Q: The target is a DUF38 domain-containing protein from Caenorhabditis, possibly just one domain of it: MSDFYVTLVSNAQSTSSISNFDTHLPATLHFDREFEVGLTSIIYPTTHDLISNLPEEDGGYENEFIIWFKRKPLKCKIRNCTFTSSTELVEILNYTAGVFVDKDQNTTNTKLDIFGYEPMFKIILIKPHANISRVQLSARLAYFLGHDRDIKHLPMLGKYSTFSGSDLMYVYSENMVEPQIISHMKVPILKVINMNTGSGTNVEQTFTKPVYVRVRPTYLSRIGIQIKNDRDHFIPFNSGKVVVVLHFRPVKISFDG

The starting design is a 63-residue minibinder: GLDEELEKMIKKVKKDNKENWELFQRLKKQYDKFDEEDKKEAKKFIKEIFEEFLEQQKKEKEQ

In silico complex, binder last:
């Protein structure tokens, strides 16, 4: 058996999700020698939320923050969203805070300006406000804002330049790939990919130098693909499909040494 | 060329609060990298943040 390509599409068969799908091959592959597999390209839709209602390790949710309004905690919840700039994120947070202040105070059209973006310094500010003394962030929001999770002193400037909308995508195949070392773990990973943000368009990434990993089974009748973030959650694609192109090849046998 | 005004502001913050001093040190570091035209806008921003800091500090003392 020589090298060959397999293309997998998340919606080709009845599967569980866009980011977690199984493909039953038309014929069982028999590896009569050692083979390796590499991810040569991927197409994914930019329909994933950068902030969603996923749980965090400490028991909170990604899409929550607390403002201490008139010295009382007011929990604010943004809807699942993506954004393409720090300005857009700041607008979402200010709007959401205003909505929850309105609900709490029985008012309308409250306009808050407690989050700001300074483009010259590429930082996000948390600004003083007459009625707001403290802000607490989810870990996910703290990451995108460049702040600690608990801001007790205002004004506060972000610790680092904000990153506008890139995330990591971990592509696994639990039933096919020999576990590889990532940091302190051994996991059946094909590739870690830097995801682009977008407006729902498809992104294609082609890898000119694929990383090849050993194929574990001798017989392969089904290929499972799992696509997760750095917190081990399936990436929540809202629509579209994922396409992966796999390259299978025999492992070269060296007799040089 | 950092302006004497910015140095005075930073020195004043250093005495009162270490955390805020580190904040203004980071701003000064970035300020020093700007060209002269951008420095005008950057200095304006730093002054605005410094004034907000002083106003907030005044409120905390009154309580």
């Amino acid at each position: 058996m020589s090298d060959f390509y397999v293309t997998l599409v998340s919606n080709a068969q009845s599967t569980s999700s866009i980011s977690n799908f199984d493909t039953h091959l038309p014929a069982t592959l028999h590896f009569d020698r050692e083979f390796e597999v590499g991810l040569t390209s991927i197409i994914y839709p930019t329909t994933h939320d950068l902030i969603s209602n996923l749980p965090e390790e400490d028991g909170g949710y990604e899409n929550e923050f607390i403002i201490w309004f008139k010295r009382k905690p007011l929990k604010c919840k943004i809807r699942n969203c993506t954004f393409t700039s720090s300005t857009e994120l700041v607008e979402i947070l200010n709007y959401t805070a205003g909505v929850f202040v309105d609900k709490d105070q029985n008012t309308t059209n409250t306009k808050l300006d407690i989050f700001g973006y300074e483009p010259m310094f590429k930082i996000i500010l948390i600004k003083p406000h007459a009625n707001i003394s403290r802000v607490q962030l989810s870990a996910r929001l703290a990451y995108f804002l460049g702040h600690d999770r608990d801001i007790k002193h205002l004004p506060m400037l972000g610790k680092y330049s904000t990153f506008s909308g890139s995330d990591l995508m971990y592509v696994y195949s639990e039933n096919m790939v020999e576990p590889q070392i990532i940091s302190h773990m051994k996991v059946p990973i094909l590739k870690v990919i830097n995801m682009n943000t977008g407006s729902g368009t498809n992104v294609e990434q082609t890898f000119t130098k694929p990383v090849y990993v050993r194929v574990r089974p001798t017989y392969l009748s089904r290929i499972g693909i799992q696509i997760k973030n750095d917190r081990d959650h399936f990436i929540p694609f809202n629509s579209g499909k994922v396409v992966v192109v796999l390259h299978f090849r025999p492992v070269k046998i060296s007799f040089d040494g | 060329g950092l302006d004497e005004e910015l140095e005075k502001m930073i020195k004043k913050v250093k005495k009162d609060n270490k955390e805020n001093w580190e904040l203004f040190q980071r701003l000064k570091k970035q300020y020093d990298k700007f060209d002269e035209e951008d420095k005008k806008e950057a200095k304006k921003f730093i002054k605005e943040i410094f004034e907000e800091f002083l106003e907030q500090q005044k409120k905390e003392k009154e309580q």

Where do they meet?

A: The target offers Glu118, Ile123 and Leu125 on strands, and Met120, Phe121, Pro128 and His153 through Lys159 in loops. The binder faces them with helices 2 and 3. Below, residues numbered above 63 are the target's and the rest are the binder's. All structures and binding effects are computed, not measured. Each mutant is built on and compared with the reference, the best design so far.

Q: Binder Gln30 rests on target Phe121, while Lys59 has no steady partner. Do Gln30Asp and Lys59Asp help or hurt?

A: They are predicted to hurt, and no reliable pose emerges. A short, charged aspartate may suit the aromatic ring poorly.

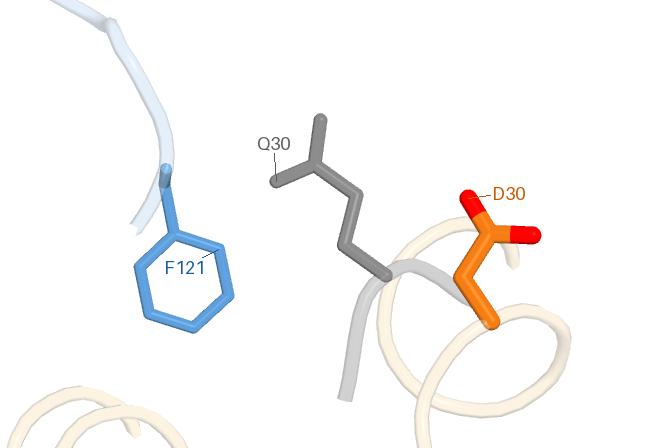
Gln30Asp overlaid on the reference pose near Phe121, with the old side chain gray, the new one orange and target residues blue. These views use one predicted model apiece and draw its polar contacts as dashes; the description keeps to bonds found in a majority of the models.

Q: Arg26 hydrogen-bonds to the Gly158 backbone and touches Lys159; Leu27 contacts Phe121 and Leu157. With Arg26Lys and Leu27Val, is binding more or less avid?

A: Less avid, by prediction, with the placement uncertain. Lysine offers fewer hydrogen-bond donors, and valine may be too short to span both hydrophobic partners.

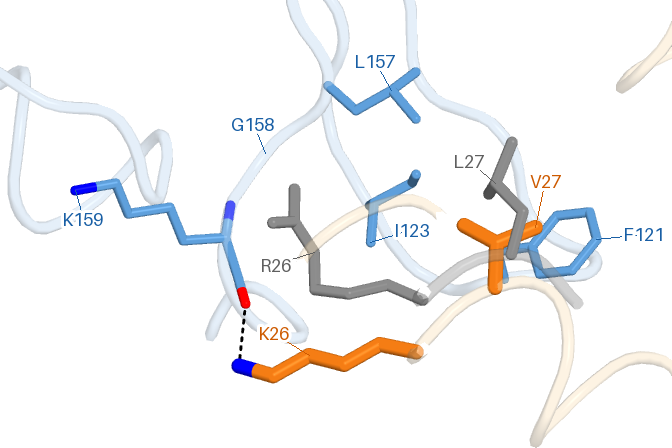
Arg26Lys and Leu27Val with target Phe121, Leu157, Gly158 and Lys159.

Q: Leu23 lies against Leu157, and Glu41 against Met120. Do Leu23Gln and Glu41Lys improve recognition?

A: Yes, predicted recognition improves, and this becomes the reference. Both contacts survive, and Gln23 adds a hydrogen bond to the Leu157 backbone. That bond is a plausible cause, though Lys41 may contribute.

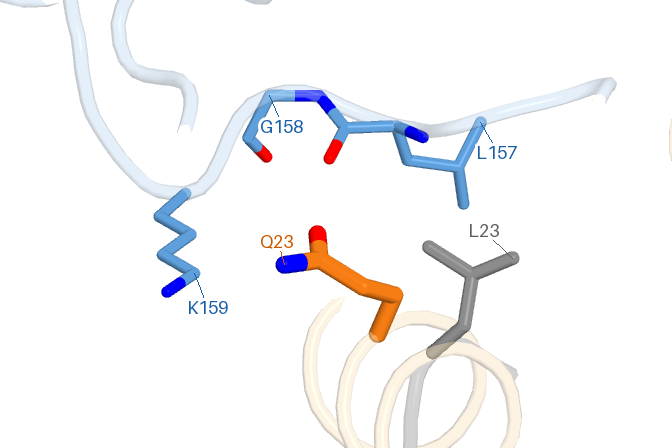
Leu23Gln beside target Leu157, Gly158 and Lys159.

Q: Leu27 bridges Phe121 and Leu157, and Glu52 touches Pro128. Do Leu27Tyr and Glu52Asp gain or lose affinity?

A: They lose predicted affinity, and the pose is unreliable. Tyrosine may crowd its space, or aspartate may have too little reach.

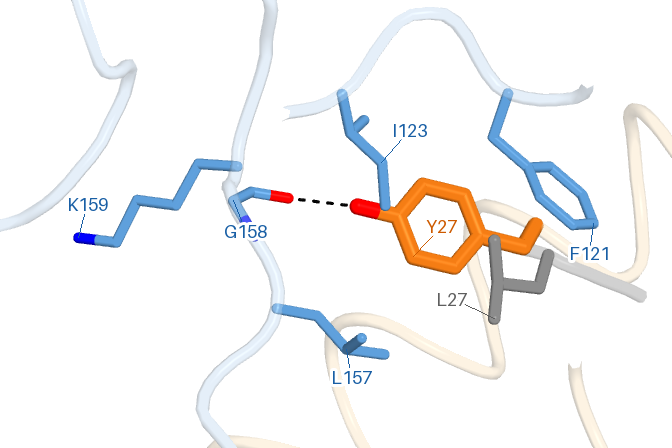
Leu27Tyr near target Phe121, Ile123 and Leu157.

Q: Glu19 touches Met156 and sits close to the like-charged Asp148; Ala42 contacts Met120 and Phe121. Do Glu19Arg and Ala42Ser help or hurt?

A: They help greatly in the prediction, and both carry forward. Arg19 lies against His153 and hydrogen-bonds to it, while Ser42 keeps only Phe121. New hydrogen bonds also join Gln30 to the Phe121 backbone, and Gln56 to the backbones of Leu154 and Pro155. Relieving charge repulsion probably matters, although neither mutation is tested alone.

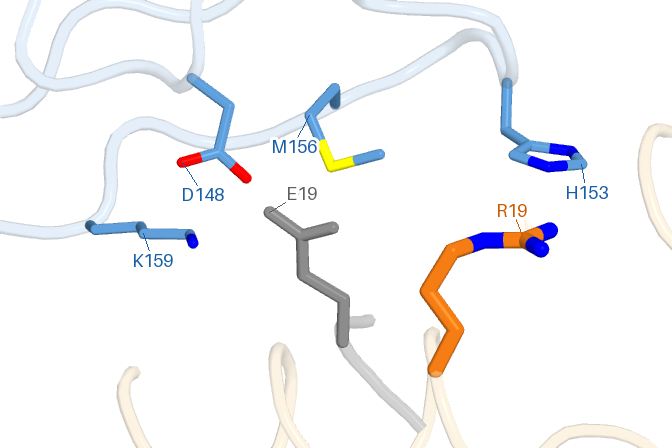
Glu19Arg among target Asp148, His153 and Met156.

Q: Gln23 bonds to the Leu157 backbone, and Glu52 now touches Pro128 and Pro155. Is the Gln23Glu, Glu52Asp mutant more or less avid?

A: Much less avid, as modelled. Asp52 keeps both prolines, but Glu23 loses the backbone bond, perhaps because a carboxylate cannot donate hydrogen as an amide does. The bonds from Arg19 and Gln56 also disappear, though Arg26 gains one to Gly158.

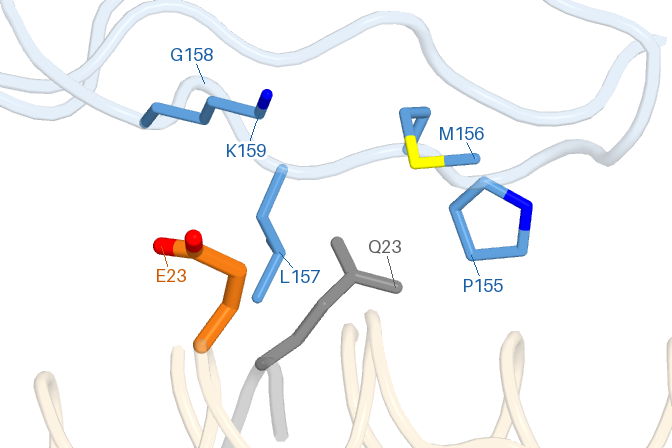
Gln23Glu beside the target loop from Pro155 to Lys159.

Q: Leu27 sits on Phe121 and Leu157, while Gln30 touches Phe121 and bonds to its backbone. Do Leu27Ile and Gln30Arg improve recognition?

A: No, predicted recognition is about the same, so the reference stays. Ile27 keeps both partners and Arg30 keeps the bond, though not the packing. Similar bulk at 27 and a donor at 30 seem sufficient.

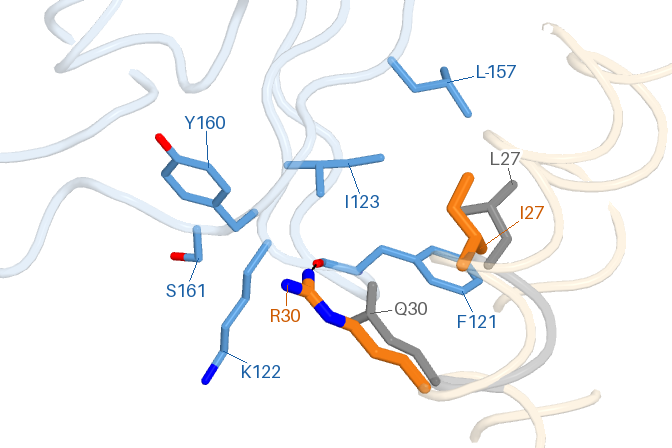
Leu27Ile and Gln30Arg near target Phe121, Ile123 and Leu157.

Q: Phe34, in a binder loop, covers Met120 and Phe121; Phe45 contacts Glu118, Phe121 and Leu125. What do Phe34Tyr and Phe45Met do to affinity?

A: Predicted affinity falls sharply, leaving no dependable pose. The added hydroxyl may be awkward to bury, and flexible methionine may replace a broad ring poorly.

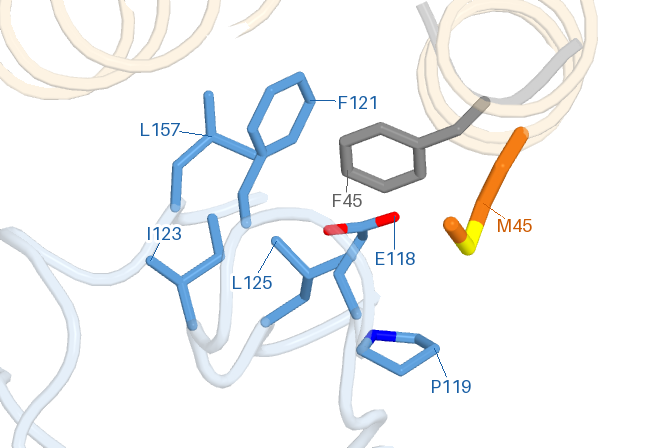
Phe45Met with target Glu118, Phe121, Ile123 and Leu125.

Q: Leu27 and Ser42 both touch Phe121. Do Leu27Val and Ser42Ile help or hurt?

A: They are expected to hurt badly, and the binder has no clear placement. Valine may leave a gap, while isoleucine may crowd a spot that accommodates alanine or serine.

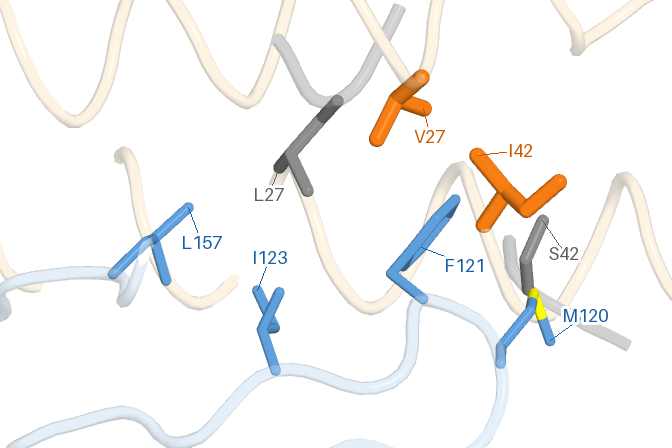
Leu27Val and Ser42Ile around target Met120, Phe121 and Leu157.

Q: Phe34 lies over Met120 and Phe121, and Asp38 touches Met120. Does the Phe34Tyr, Asp38Gln mutant bind more or less avidly?

A: Far less avidly, by prediction, with no trustworthy pose. Both mutants containing Tyr34 fare badly, which casts suspicion on its hydroxyl without isolating it.

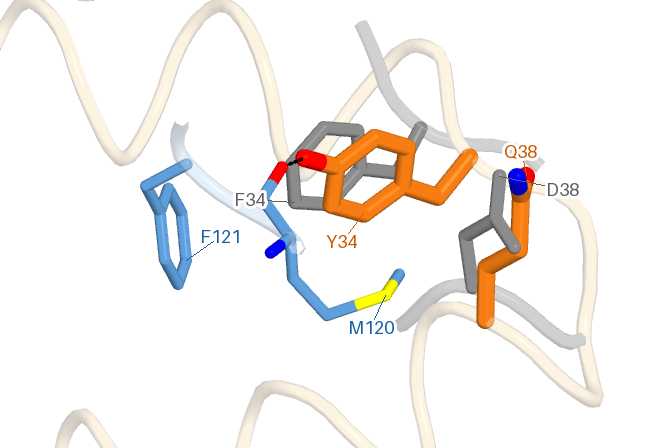
Phe34Tyr and Asp38Gln beside target Met120 and Phe121.

Q: Ile49 now rests on Leu157, and Phe50 makes no steady target contact. Do Ile49Val and Phe50Leu improve recognition?

A: Yes, modelled recognition improves, and both enter the reference. Val49 keeps Leu157, and Leu50 still has no steady partner. Phe45 gains Ile123, while Gln56 loses its bond to Pro155. Smaller side chains may let helix 3 settle differently, but the contacts do not clearly explain the gain.

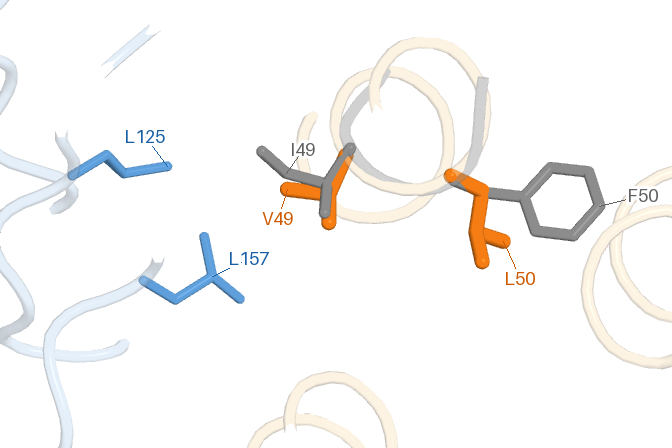
Ile49Val and Phe50Leu with target Leu125 and Leu157.

Q: Tyr31 touches Phe121; Gln56 lies against Leu154 and Pro155, bonding to the Leu154 backbone. Do Tyr31Val and Gln56Met gain or lose affinity?

A: The predicted loss is large, and the pose is uncertain. Valine probably covers less of Phe121, and methionine lacks the amide for that bond.

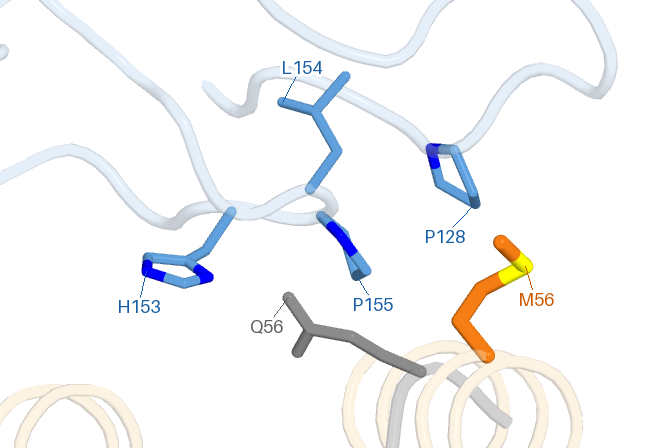
Gln56Met near target His153, Leu154 and Pro155.

Q: Leu27 spans Phe121 and Leu157, and Glu52 spans Pro128 and Pro155. Do Leu27Ala and Glu52Val help or hurt?

A: They hurt in the prediction. The binder shifts: Ala27 loses Leu157, and Val52 trades Pro128 for Lys127. Arg19 leaves His153 for a salt bridge with Asp148, and Asn20 bonds to the Pro155 backbone, but Gln23 loses its bond. The new links apparently cannot offset the lost ones.

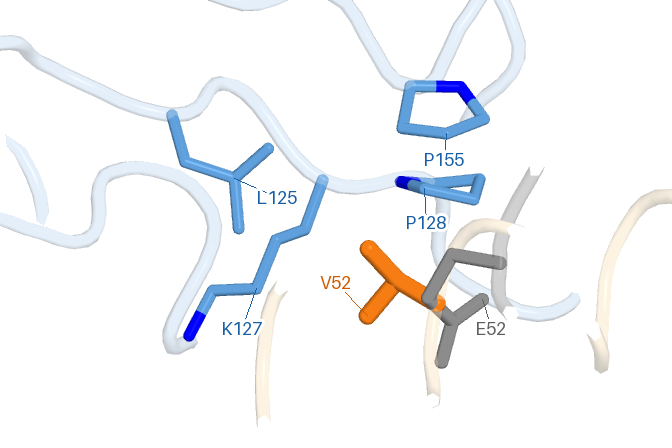
Glu52Val among target Lys127, Pro128 and Pro155.

Q: Asp38 touches Met120, and Gln56 holds the Leu154 backbone. Is binding more or less avid with Asp38Leu and Gln56Tyr?

A: Much less avid, as computed, with no settled pose. Tyrosine may be too bulky to reproduce glutamine's bond, or position 38 may prefer an acid.

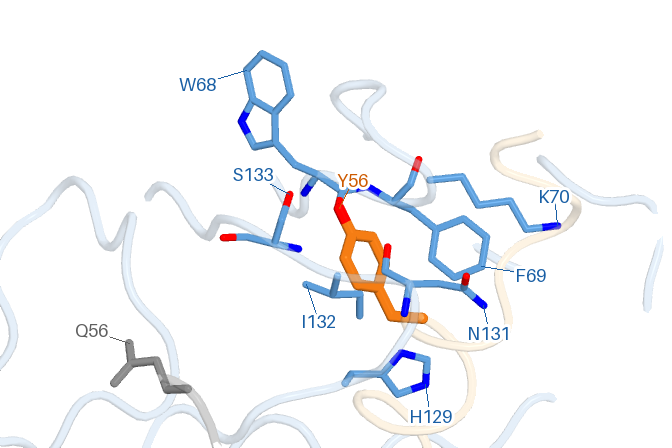
Gln56Tyr overlaid on the reference pose, with target Trp68, Phe69, Lys70 and His129.

Q: Gln30 bonds to the Phe121 backbone, and Glu60 to His153. Do Gln30Leu and Glu60Gln improve recognition?

A: No, predicted recognition worsens. Leu30 still touches Phe121 but cannot make the bond, and Gln60 only grazes His153. Either lost hydrogen bond could be responsible.

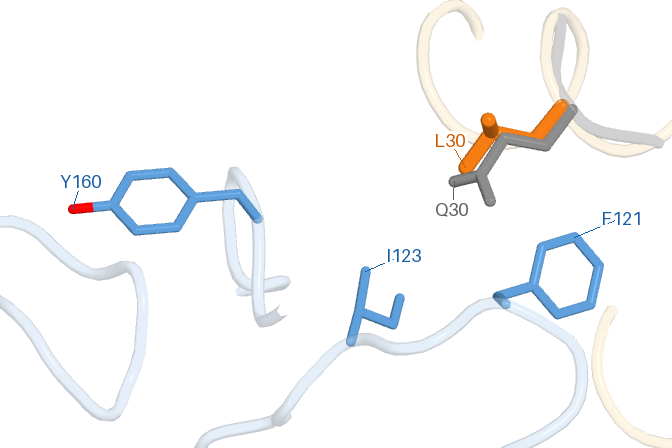
Gln30Leu near target Phe121, Ile123 and Tyr160.

Q: Asp38 contacts Met120, and Glu52 contacts Pro128 and Pro155. Do Asp38Glu and Glu52Leu gain or lose affinity?

A: Neither, by prediction, so they are not kept. Both positions retain their partners, suggesting that 52 needs reach more than charge. Gains elsewhere, including a salt bridge from Glu48 to Lys127, may balance Gln56 losing Leu154.

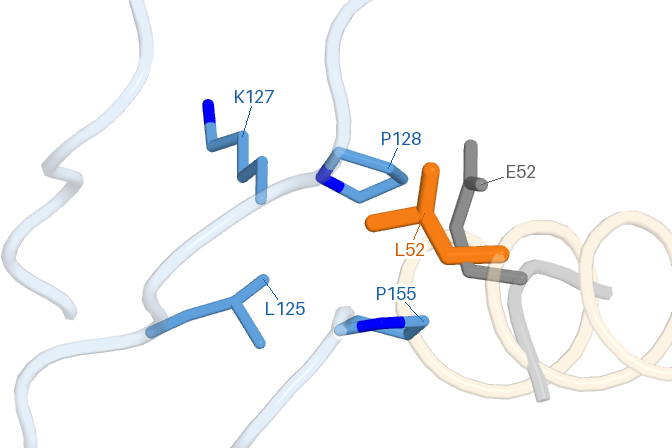
Glu52Leu beside target Lys127, Pro128 and Pro155.

Q: Arg19 and Glu60 both hydrogen-bond to His153. Do Arg19Leu and Glu60Leu help or hurt?

A: They are predicted to hurt greatly. Leu19 moves to Met156, Leu60 has no steady contact, and Gln56 releases Leu154. Extra hydrophobic packing elsewhere evidently cannot replace these polar anchors.

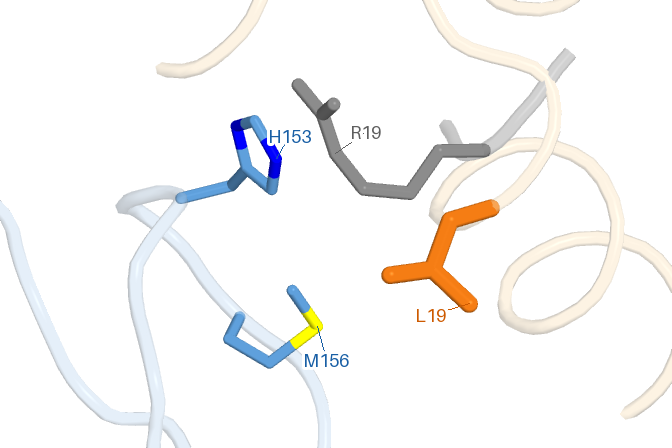
Arg19Leu with target His153 and Met156.

Q: Phe45 covers Glu118, Phe121, Ile123 and Leu125, while Glu60 bonds to His153. Is the Phe45Leu, Glu60Leu mutant more or less avid?

A: Far less avid, as modelled. Leu45 loses Ile123 and Leu125, and Leu60 loses His153. Reduced strand coverage and the missing bond may both contribute.

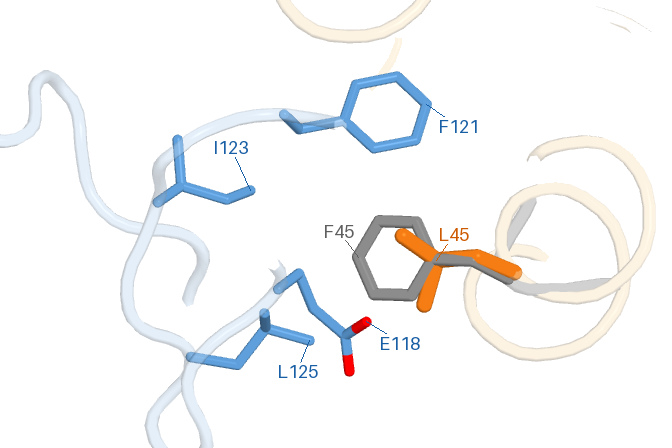
Phe45Leu against target Glu118, Phe121, Ile123 and Leu125.

Q: Which design is best overall?

A: The one carrying Glu19Arg, Leu23Gln, Glu41Lys, Ala42Ser, Ile49Val and Phe50Leu. It is predicted to bind far better than the start, and its modelled interface is confident: GLDEELEKMIKKVKKDNKRNWEQFQRLKKQYDKFDEEDKKKSKKFIKEVLEEFLEQQKKEKEQ

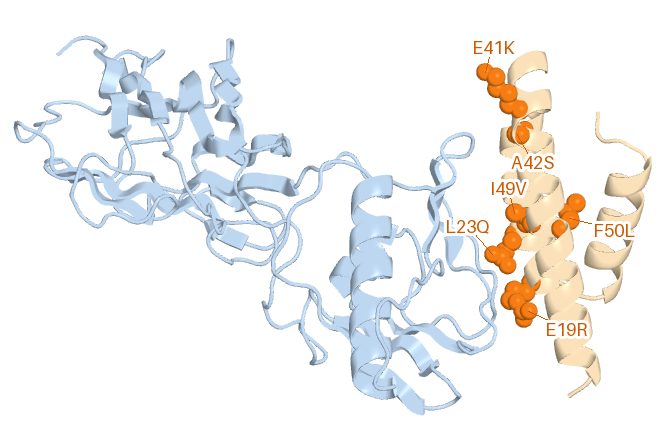
The final complex, with the target pale blue, the binder pale orange and side chains that differ from the start as orange spheres.

Q: What does this target want from a binder?

A: The predictions favor a hydrophobic center edged with hydrogen bonds, though paired mutations leave individual preferences tentative. Around target Phe121, they favor leucine or isoleucine at binder position 27, the aromatic Tyr31, Phe34 and Phe45, Ile46, and a small residue at 42. Val49 and Phe53 meet target Leu157. Position 38 accepts either acid, and 52 accepts glutamate or leucine.

At the edges, they favor donors to the target's backbone: Gln23, Arg26, Gln56, and glutamine or arginine at 30. Arg19 and Glu60 hold target His153.

They disfavor acids at binder positions 19, 23 and 30, shrinking 27 or 45, tyrosine at 27 or 34, bulk at 42, and hydrophobic replacements for the hydrogen-bonding residues.